# Nanobody mutants against phosphoenolpyruvate–glycerone phosphotransferase

The target is phosphoenolpyruvate–glycerone phosphotransferase from the Terrabacteria group.

Target sequence, possibly a single domain: MSVGIVLVSHSAQLAAGVLEVAQQMAPGVRIVAAGGMEDGGIGTSFDTITAAVQQADDGDGDGVVLLYDLGSGYLTTETAVEFLEPELGERVTIVDTPFVEGAVSAALTASFGADRKAVVSAALEARTANGPGGVRSVDEM

Starting nanobody, numbered sequentially along the chain: QLQLVESGGGLVQAGGSMRLSCAASRNIASYVTGWHRQAPGKQRELVAKIYKDITAYADSVKGRFTISRDNTKNTVYLQMNSLKVEDTAVYYCAAHRVSSFLTYWGQGTQVTVSS

Predicted structure:
Amino acid sequence: MSVGIVLVSHSAQLAAGVLEVAQQMAPGVRIVAAGGMEDGGIGTSFDTITAAVQQADDGDGDGVVLLYDLGSGYLTTETAVEFLEPELGERVTIVDTPFVEGAVSAALTASFGADRKAVVSAALEARTANGPGGVRSVDEM
Amino acid sequence: QLQLVESGGGLVQAGGSMRLSCAASRNIASYVTGWHRQAPGKQRELVAKIYKDITAYADSVKGRFTISRDNTKNTVYLQMNSLKVEDTAVYYCAAHRVSSFLTYWGQGTQVTVSS
Repeated sequence: MSVGIVLVSHSAQLAAGVLEVAQQMAPGVRIVAAGGMEDGGIGTSFDTITAAVQQADDGDGDGVVLLYDLGSGYLTTETAVEFLEPELGERVTIVDTPFVEGAVSAALTASFGADRKAVVSAALEARTANGPGGVRSVDEM
Repeated sequence: QLQLVESGGGLVQAGGSMRLSCAASRNIASYVTGWHRQAPGKQRELVAKIYKDITAYADSVKGRFTISRDNTKNTVYLQMNSLKVEDTAVYYCAAHRVSSFLTYWGQGTQVTVSS
């Protein structure tokens, strides 16, 4: 079994789209989308996040790595994790990293059977794995 | 375009060893690279993969096969020990570029294990 991944977003469609992209490099990894409100609206939901963490956890102690799309999602996520059963909560790590790039890096590393610490480190490396960086002119490009 | 060329396949007796090589046409340090195999009438399956310094293996080959990579030679290797008739397949080298999700495949090399 492997580390599970939860993708928290204010949009159900965004979370599902990032899941689709991350899954390409990581067949067999449990990646669960936790996007939007229960009614389909924009926002983050305590209950959706809590359910997603429970679904992503495999019960073998591998744990869960959780990413989020916007800073306000962090507060809802932190609260949801605090209300989990203590043993589950202790094996959940929330990572502050670029949402899409971090999800891909985390999922890829999890697909190698790496432990949660390594998955977290891989997610954080996404902060430096962008394209050429900076601003590019749109003139003759 | 990344091009991959496998070599090292052939006929080997059960219990023997064989080393496959996959030469890449350019630097592959940033790729997820690995080996897949396809036996007659079966689906292609992952055998082993390597990315940076981490590796993963199919359960059926753990302890018998070792994947390695030499980035200075742009080459991926598969050392196959304690070979079994069940390992008979065409072995394909694959490289996945993480930044673009493009997958490149070699043409394959036949490995035949006889009893």

Nothing here is measured in a lab: every structure and every outcome is a computed prediction.

## 1. A56L

Is A56L affinity-enhancing, affinity-reducing or affinity-neutral?

It is predicted to be affinity-reducing. Ala56, in the binder's CDR2, rests against the target's Phe112, whereas the leucine mutant has no reliably modelled binding position. There may be too little room beside the ring for a longer, branched side chain. The starting nanobody remains the working design.

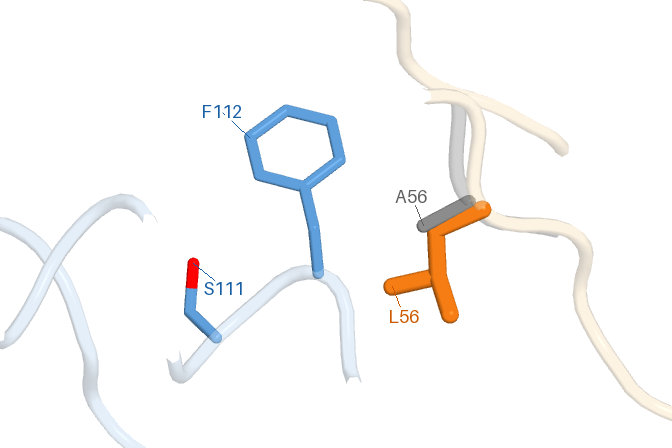
A56L beside target Ser111 and Phe112, with the old side chain in gray, the new one in orange and target residues in blue. Dashes in these pictures mark polar contacts in a single prediction; the text follows the consensus of the predictions, so the two can differ.

## 2. H96W

Does H96W improve binding to the target?

No, it makes predicted binding worse. His96, in the binder's CDR3, lies against Met25 on a target helix. Tryptophan often pairs well with methionine, but this mutant cannot be placed with confidence, perhaps because the double ring is too bulky. The replacement is dropped.

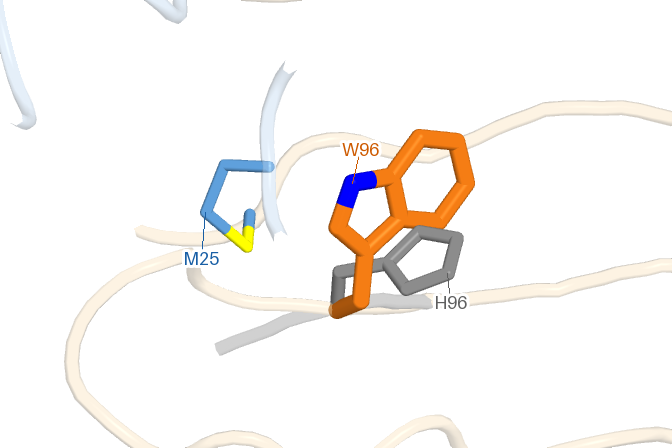
H96W near target Met25, with the mutant laid onto the earlier design's pose.

## 3. H96Y

Would the H96Y mutant bind better or worse than the working design?

Worse, according to the prediction. With tyrosine in place of the histidine that meets target Met25, the geometry of the complex is again uncertain. Two larger aromatics now fare poorly here, which suggests crowding. The working design is unchanged.

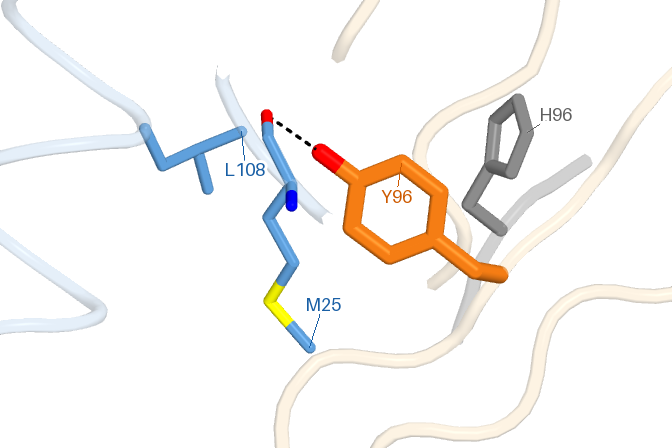
H96Y with target Met25 and Leu108.

## 4. K52F

What does K52F do to the interaction with the target?

It loosens the modelled interaction. The binder's Lys52, in CDR2, forms a salt bridge with target Glu125. Phenylalanine has no charge to offer that carboxylate, and no dependable bound arrangement emerges. Losing the charge pair is a likely cause, and Lys52 stays.

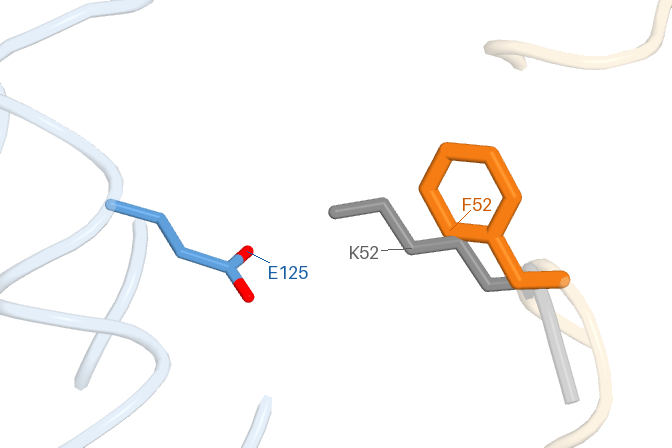
K52F near target Glu125, with the mutant superimposed on the earlier design's pose.

## 5. K49H and H96M

Does binding drop when K49H and H96M are made together?

Yes, it is predicted to drop. In the working design, Lys49 of CDR2 hydrogen-bonds to target Ser111 and lies against Phe112, while the binder's His96 meets target Met25. The double mutant's placement is too uncertain to read new contacts from. Histidine may lack lysine's reach, or methionine may fit poorly at 96, but the two effects cannot be separated. Neither replacement is kept.

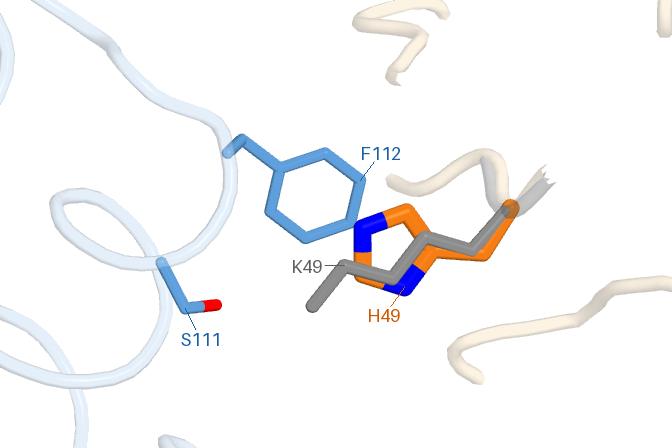
K49H near target Ser111 and Phe112, with the mutant laid onto the earlier design's pose.

## 6. H96T

How would you categorise H96T: affinity-enhancing, affinity-reducing or affinity-neutral?

Affinity-enhancing, and by a large predicted margin. The binder's Thr96 sits against target Met25 just as histidine does, so a new partner does not explain the gain. Threonine is smaller and offers a methyl group to the nonpolar methionine. Given the tryptophan and tyrosine results, a compact side chain plausibly lets CDR3 settle more comfortably against the helix. H96T enters the working design.

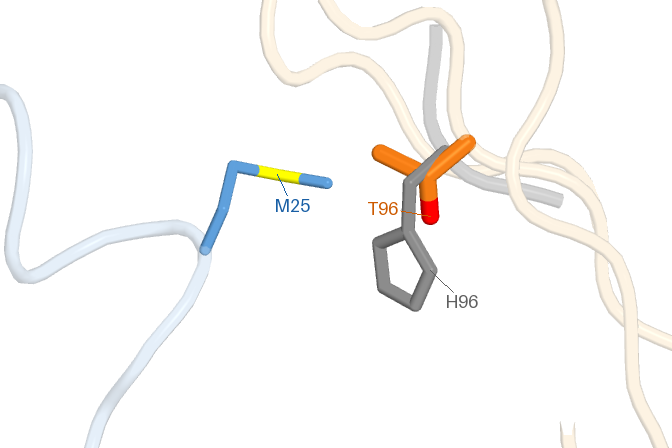
H96T beside target Met25.

## 7. T55I

Does T55I improve binding to the target?

No, the prediction is roughly neutral. Thr55 in the binder's CDR2 only grazes target Phe112, and isoleucine does the same. Extra hydrophobic surface helps mainly when it is buried, and this position seems to bury little against the target. Thr55 is retained.

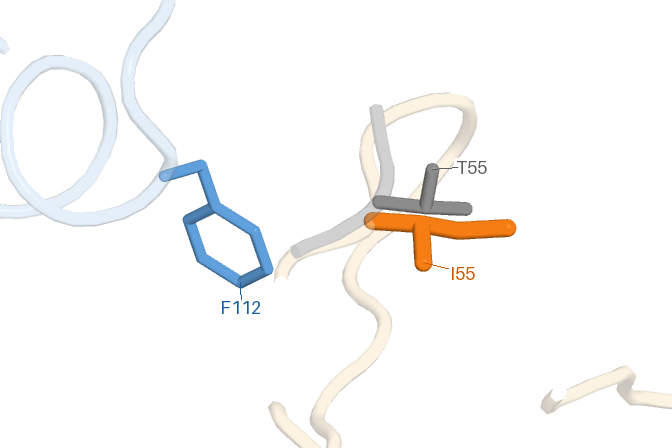
T55I with target Phe112.

## 8. S99F

Would the S99F mutant bind better or worse than the working design?

It is expected to bind better. Ser99 in the binder's CDR3 makes no lasting contact with the target, whereas phenylalanine reaches the target's Glu101, Val104 and Ala129. The ring can cover the nonpolar valine and alanine along with the carbon stem of the glutamate, and this added packing probably supplies the gain. S99F joins H96T in the working design.

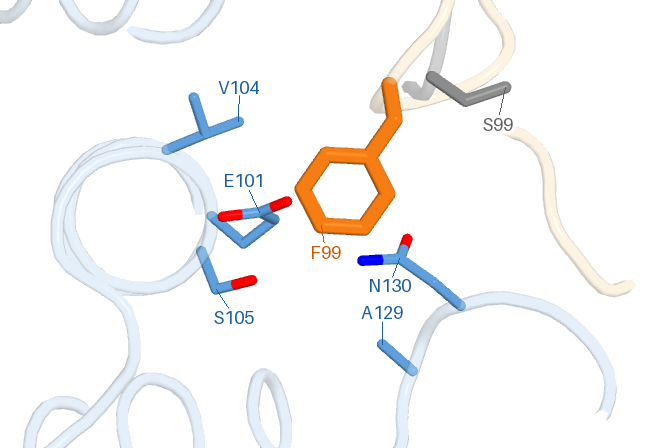
S99F among target Glu101, Val104, Ser105, Ala129 and Asn130.

## 9. K49T

What happens to the interaction with K49T?

It loosens greatly in the prediction. The binder's Lys49 supplies both a hydrogen bond to target Ser111 and packing against Phe112, and with threonine the nanobody has no well-defined position on the target. Lysine's long chain and terminal amine appear to do two jobs that a short side chain cannot cover. The working design keeps Lys49.

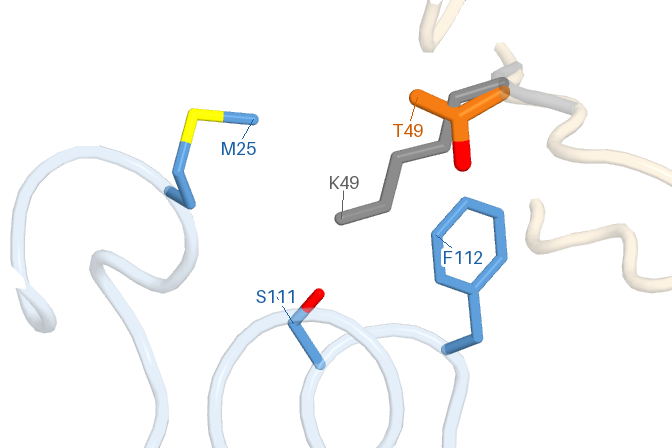
K49T with target Met25, Ser111 and Phe112, the mutant overlaid on the earlier design's pose.

## 10. Y51R

Does binding to the target drop with Y51R?

Yes, computed binding drops. Tyr51 in the binder's CDR2 presses against target Leu108 and Phe112, and arginine still reaches both. The difference may lie in the quality of contact, since a flexible, charged side chain is a poorer match for this hydrophobic patch than an aromatic ring. Tyr51 stays.

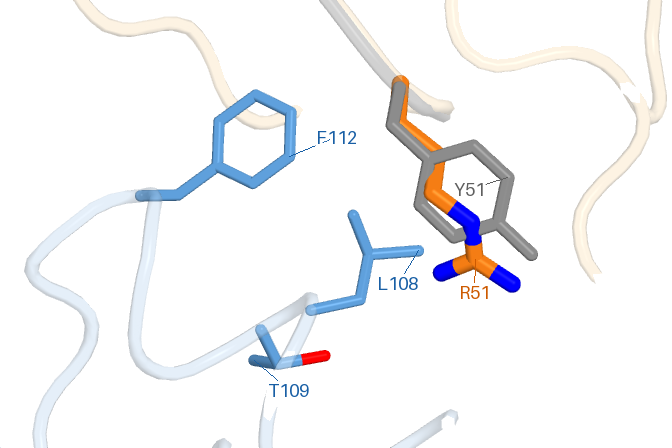
Y51R beside target Leu108, Thr109 and Phe112.

## 11. T55Y

Does T55Y enhance affinity, reduce it or leave it alone?

It leaves predicted affinity about the same. Despite its size, tyrosine at binder position 55 merely brushes target Phe112, as threonine and isoleucine do. Three quite different side chains behave alike, suggesting a position at the margin of the interface. The replacement is not carried forward.

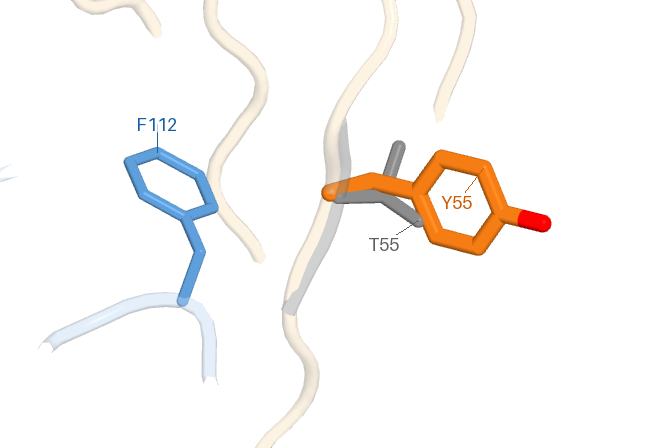
T55Y with target Phe112.

## 12. Y51T

Does Y51T improve binding to the target?

No, it makes predicted binding far worse. The binder's Tyr51 spans target Leu108 and Phe112, but threonine retains only Phe112. Arginine, which reaches both, costs less, so the position seems to need enough length to bridge the pair, preferably with a ring. The working design is unchanged.

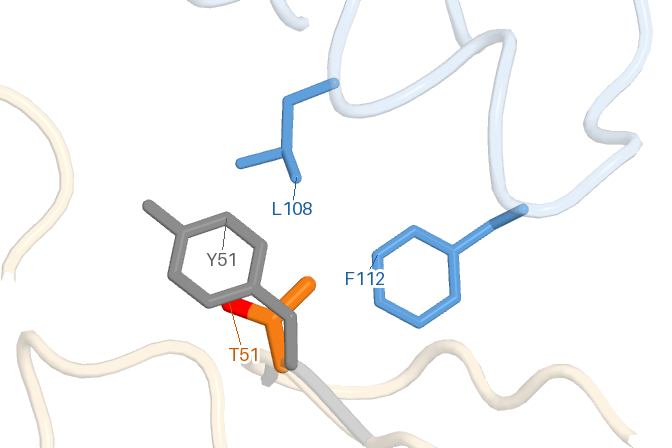
Y51T beside target Leu108 and Phe112.

## 13. A56P

Would the A56P mutant bind better or worse than the working design?

Far worse, as modelled. The binder's Ala56 sets its methyl group against target Phe112, while the proline mutant yields no trustworthy complex. Proline removes a backbone hydrogen-bond donor and restricts the chain, so it may distort this end of CDR2. Together with the leucine result, this points to a snug site with little tolerance for a change of shape. Ala56 stays.

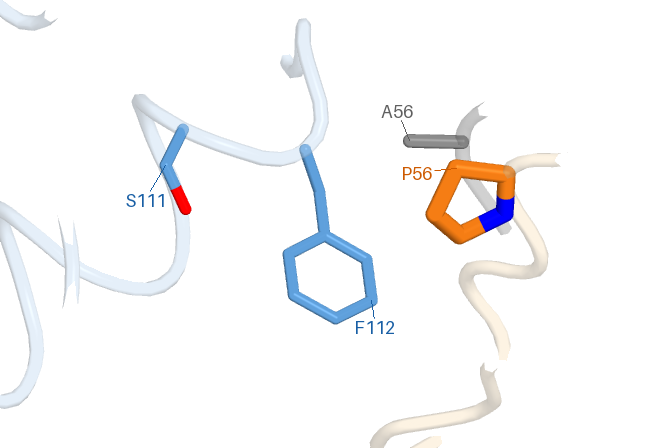
A56P beside target Ser111 and Phe112.

## 14. I50V

What does I50V do to the interaction with the target?

Nothing notable; the predicted interaction holds. Ile50 in the binder's CDR2 has only glancing contact with target Phe112, as does valine, which is one carbon smaller. Although it lies between the sensitive Lys49 and Tyr51, its side chain seems to contribute little to the interface. Ile50 is retained.

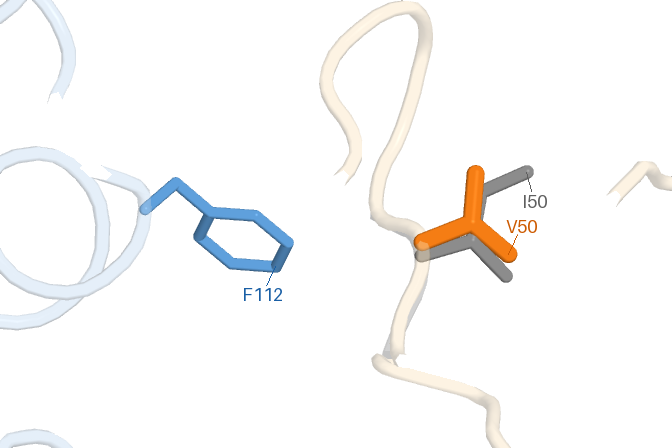
I50V with target Phe112.

## 15. T33M and I54L

Does binding drop in the mutant carrying both T33M and I54L?

No, predicted binding climbs. Binder position 33, in CDR1, has no consistent target contact as either threonine or methionine. At position 54, in CDR2, isoleucine and leucine both lie against target Thr109 and Phe112.

The contacts therefore do not explain the gain. Leucine's different branching may fit the helix better, or methionine may support the binder's loops indirectly, but neither can be credited alone. Both enter the working design.

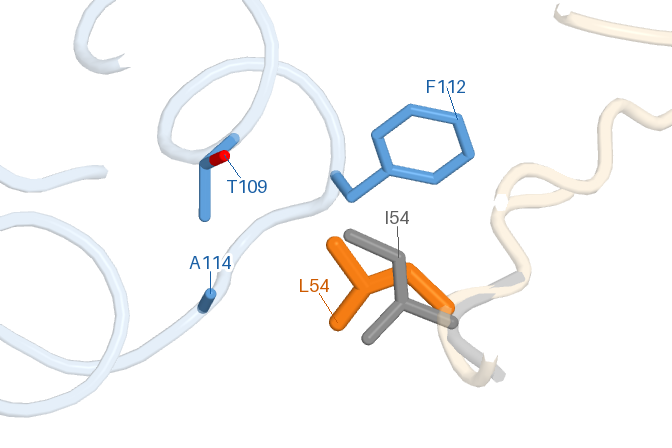
I54L with target Thr109, Phe112 and Ala114.

## 16. K52Q and L54I

Is the combination of K52Q and L54I affinity-enhancing, affinity-reducing or affinity-neutral?

It is computed to be affinity-reducing. The salt bridge from binder Lys52 to target Glu125 gives way to a faint contact from neutral glutamine. Position 54, returned to isoleucine, still meets target Thr109 and Phe112. A cost from the lost charge pair would agree with K52F, although the reversal at 54 may also contribute. Lys52 and Leu54 both stay.

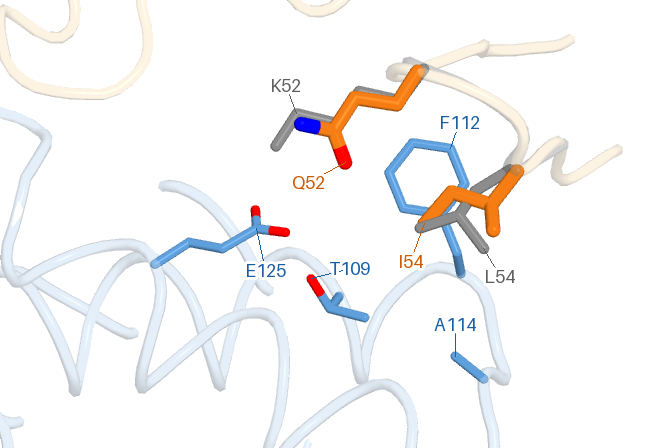
K52Q and L54I with target Thr109, Phe112, Ala114 and Glu125.

## 17. I50Y

Does I50Y improve binding to the target?

No, it is predicted to be roughly neutral. Tyrosine at binder position 50 skims target Phe112 much as isoleucine does. Neither shrinking nor enlarging this side chain matters much, probably because it hardly engages the target. The working design keeps Ile50.

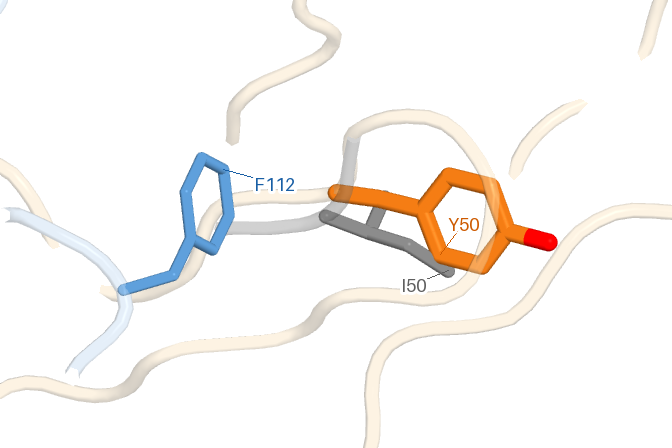
I50Y with target Phe112.

## The resulting design and what the target wants

The best design overall carries T33M, I54L, H96T and S99F. It is predicted to bind far better than the starting nanobody, and its interface is modelled with confidence.

Its sequence: QLQLVESGGGLVQAGGSMRLSCAASRNIASYVMGWHRQAPGKQRELVAKIYKDLTAYADSVKGRFTISRDNTKNTVYLQMNSLKVEDTAVYYCAATRVFSFLTYWGQGTQVTVSS

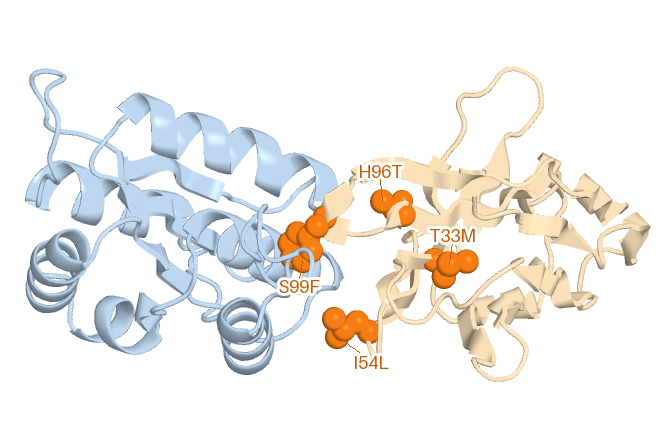
The whole final complex, with the target in pale blue, the binder in pale orange and side chains that differ from the start as orange spheres.

The predictions favor a binder that covers the hydrophobic faces of the target's helices. Around target Leu108 and Phe112, that means an aromatic Tyr51 spanning both, a small Ala56 and an aliphatic residue at 54, where leucine gains in company with Met33. The binder's Val32 and Val98 also cover Leu108, though neither is varied here. Two binder lysines add polar anchors: Lys49 reaches target Ser111 while lying against Phe112, and Lys52 pairs with target Glu125.

In CDR3, the predictions favor a compact threonine at 96 against target Met25 and a phenylalanine at 99 against target Glu101 and Val104. The binder's Phe101, also unvaried, covers target Val21, Gln24, Met25 and Val104.

They argue against large aromatics at 96, leucine or proline at 56, a short side chain at 49, a short or positively charged one at 51, and loss of the positive charge at 52. Binder positions 50 and 55 tolerate the replacements tried but offer no predicted gain.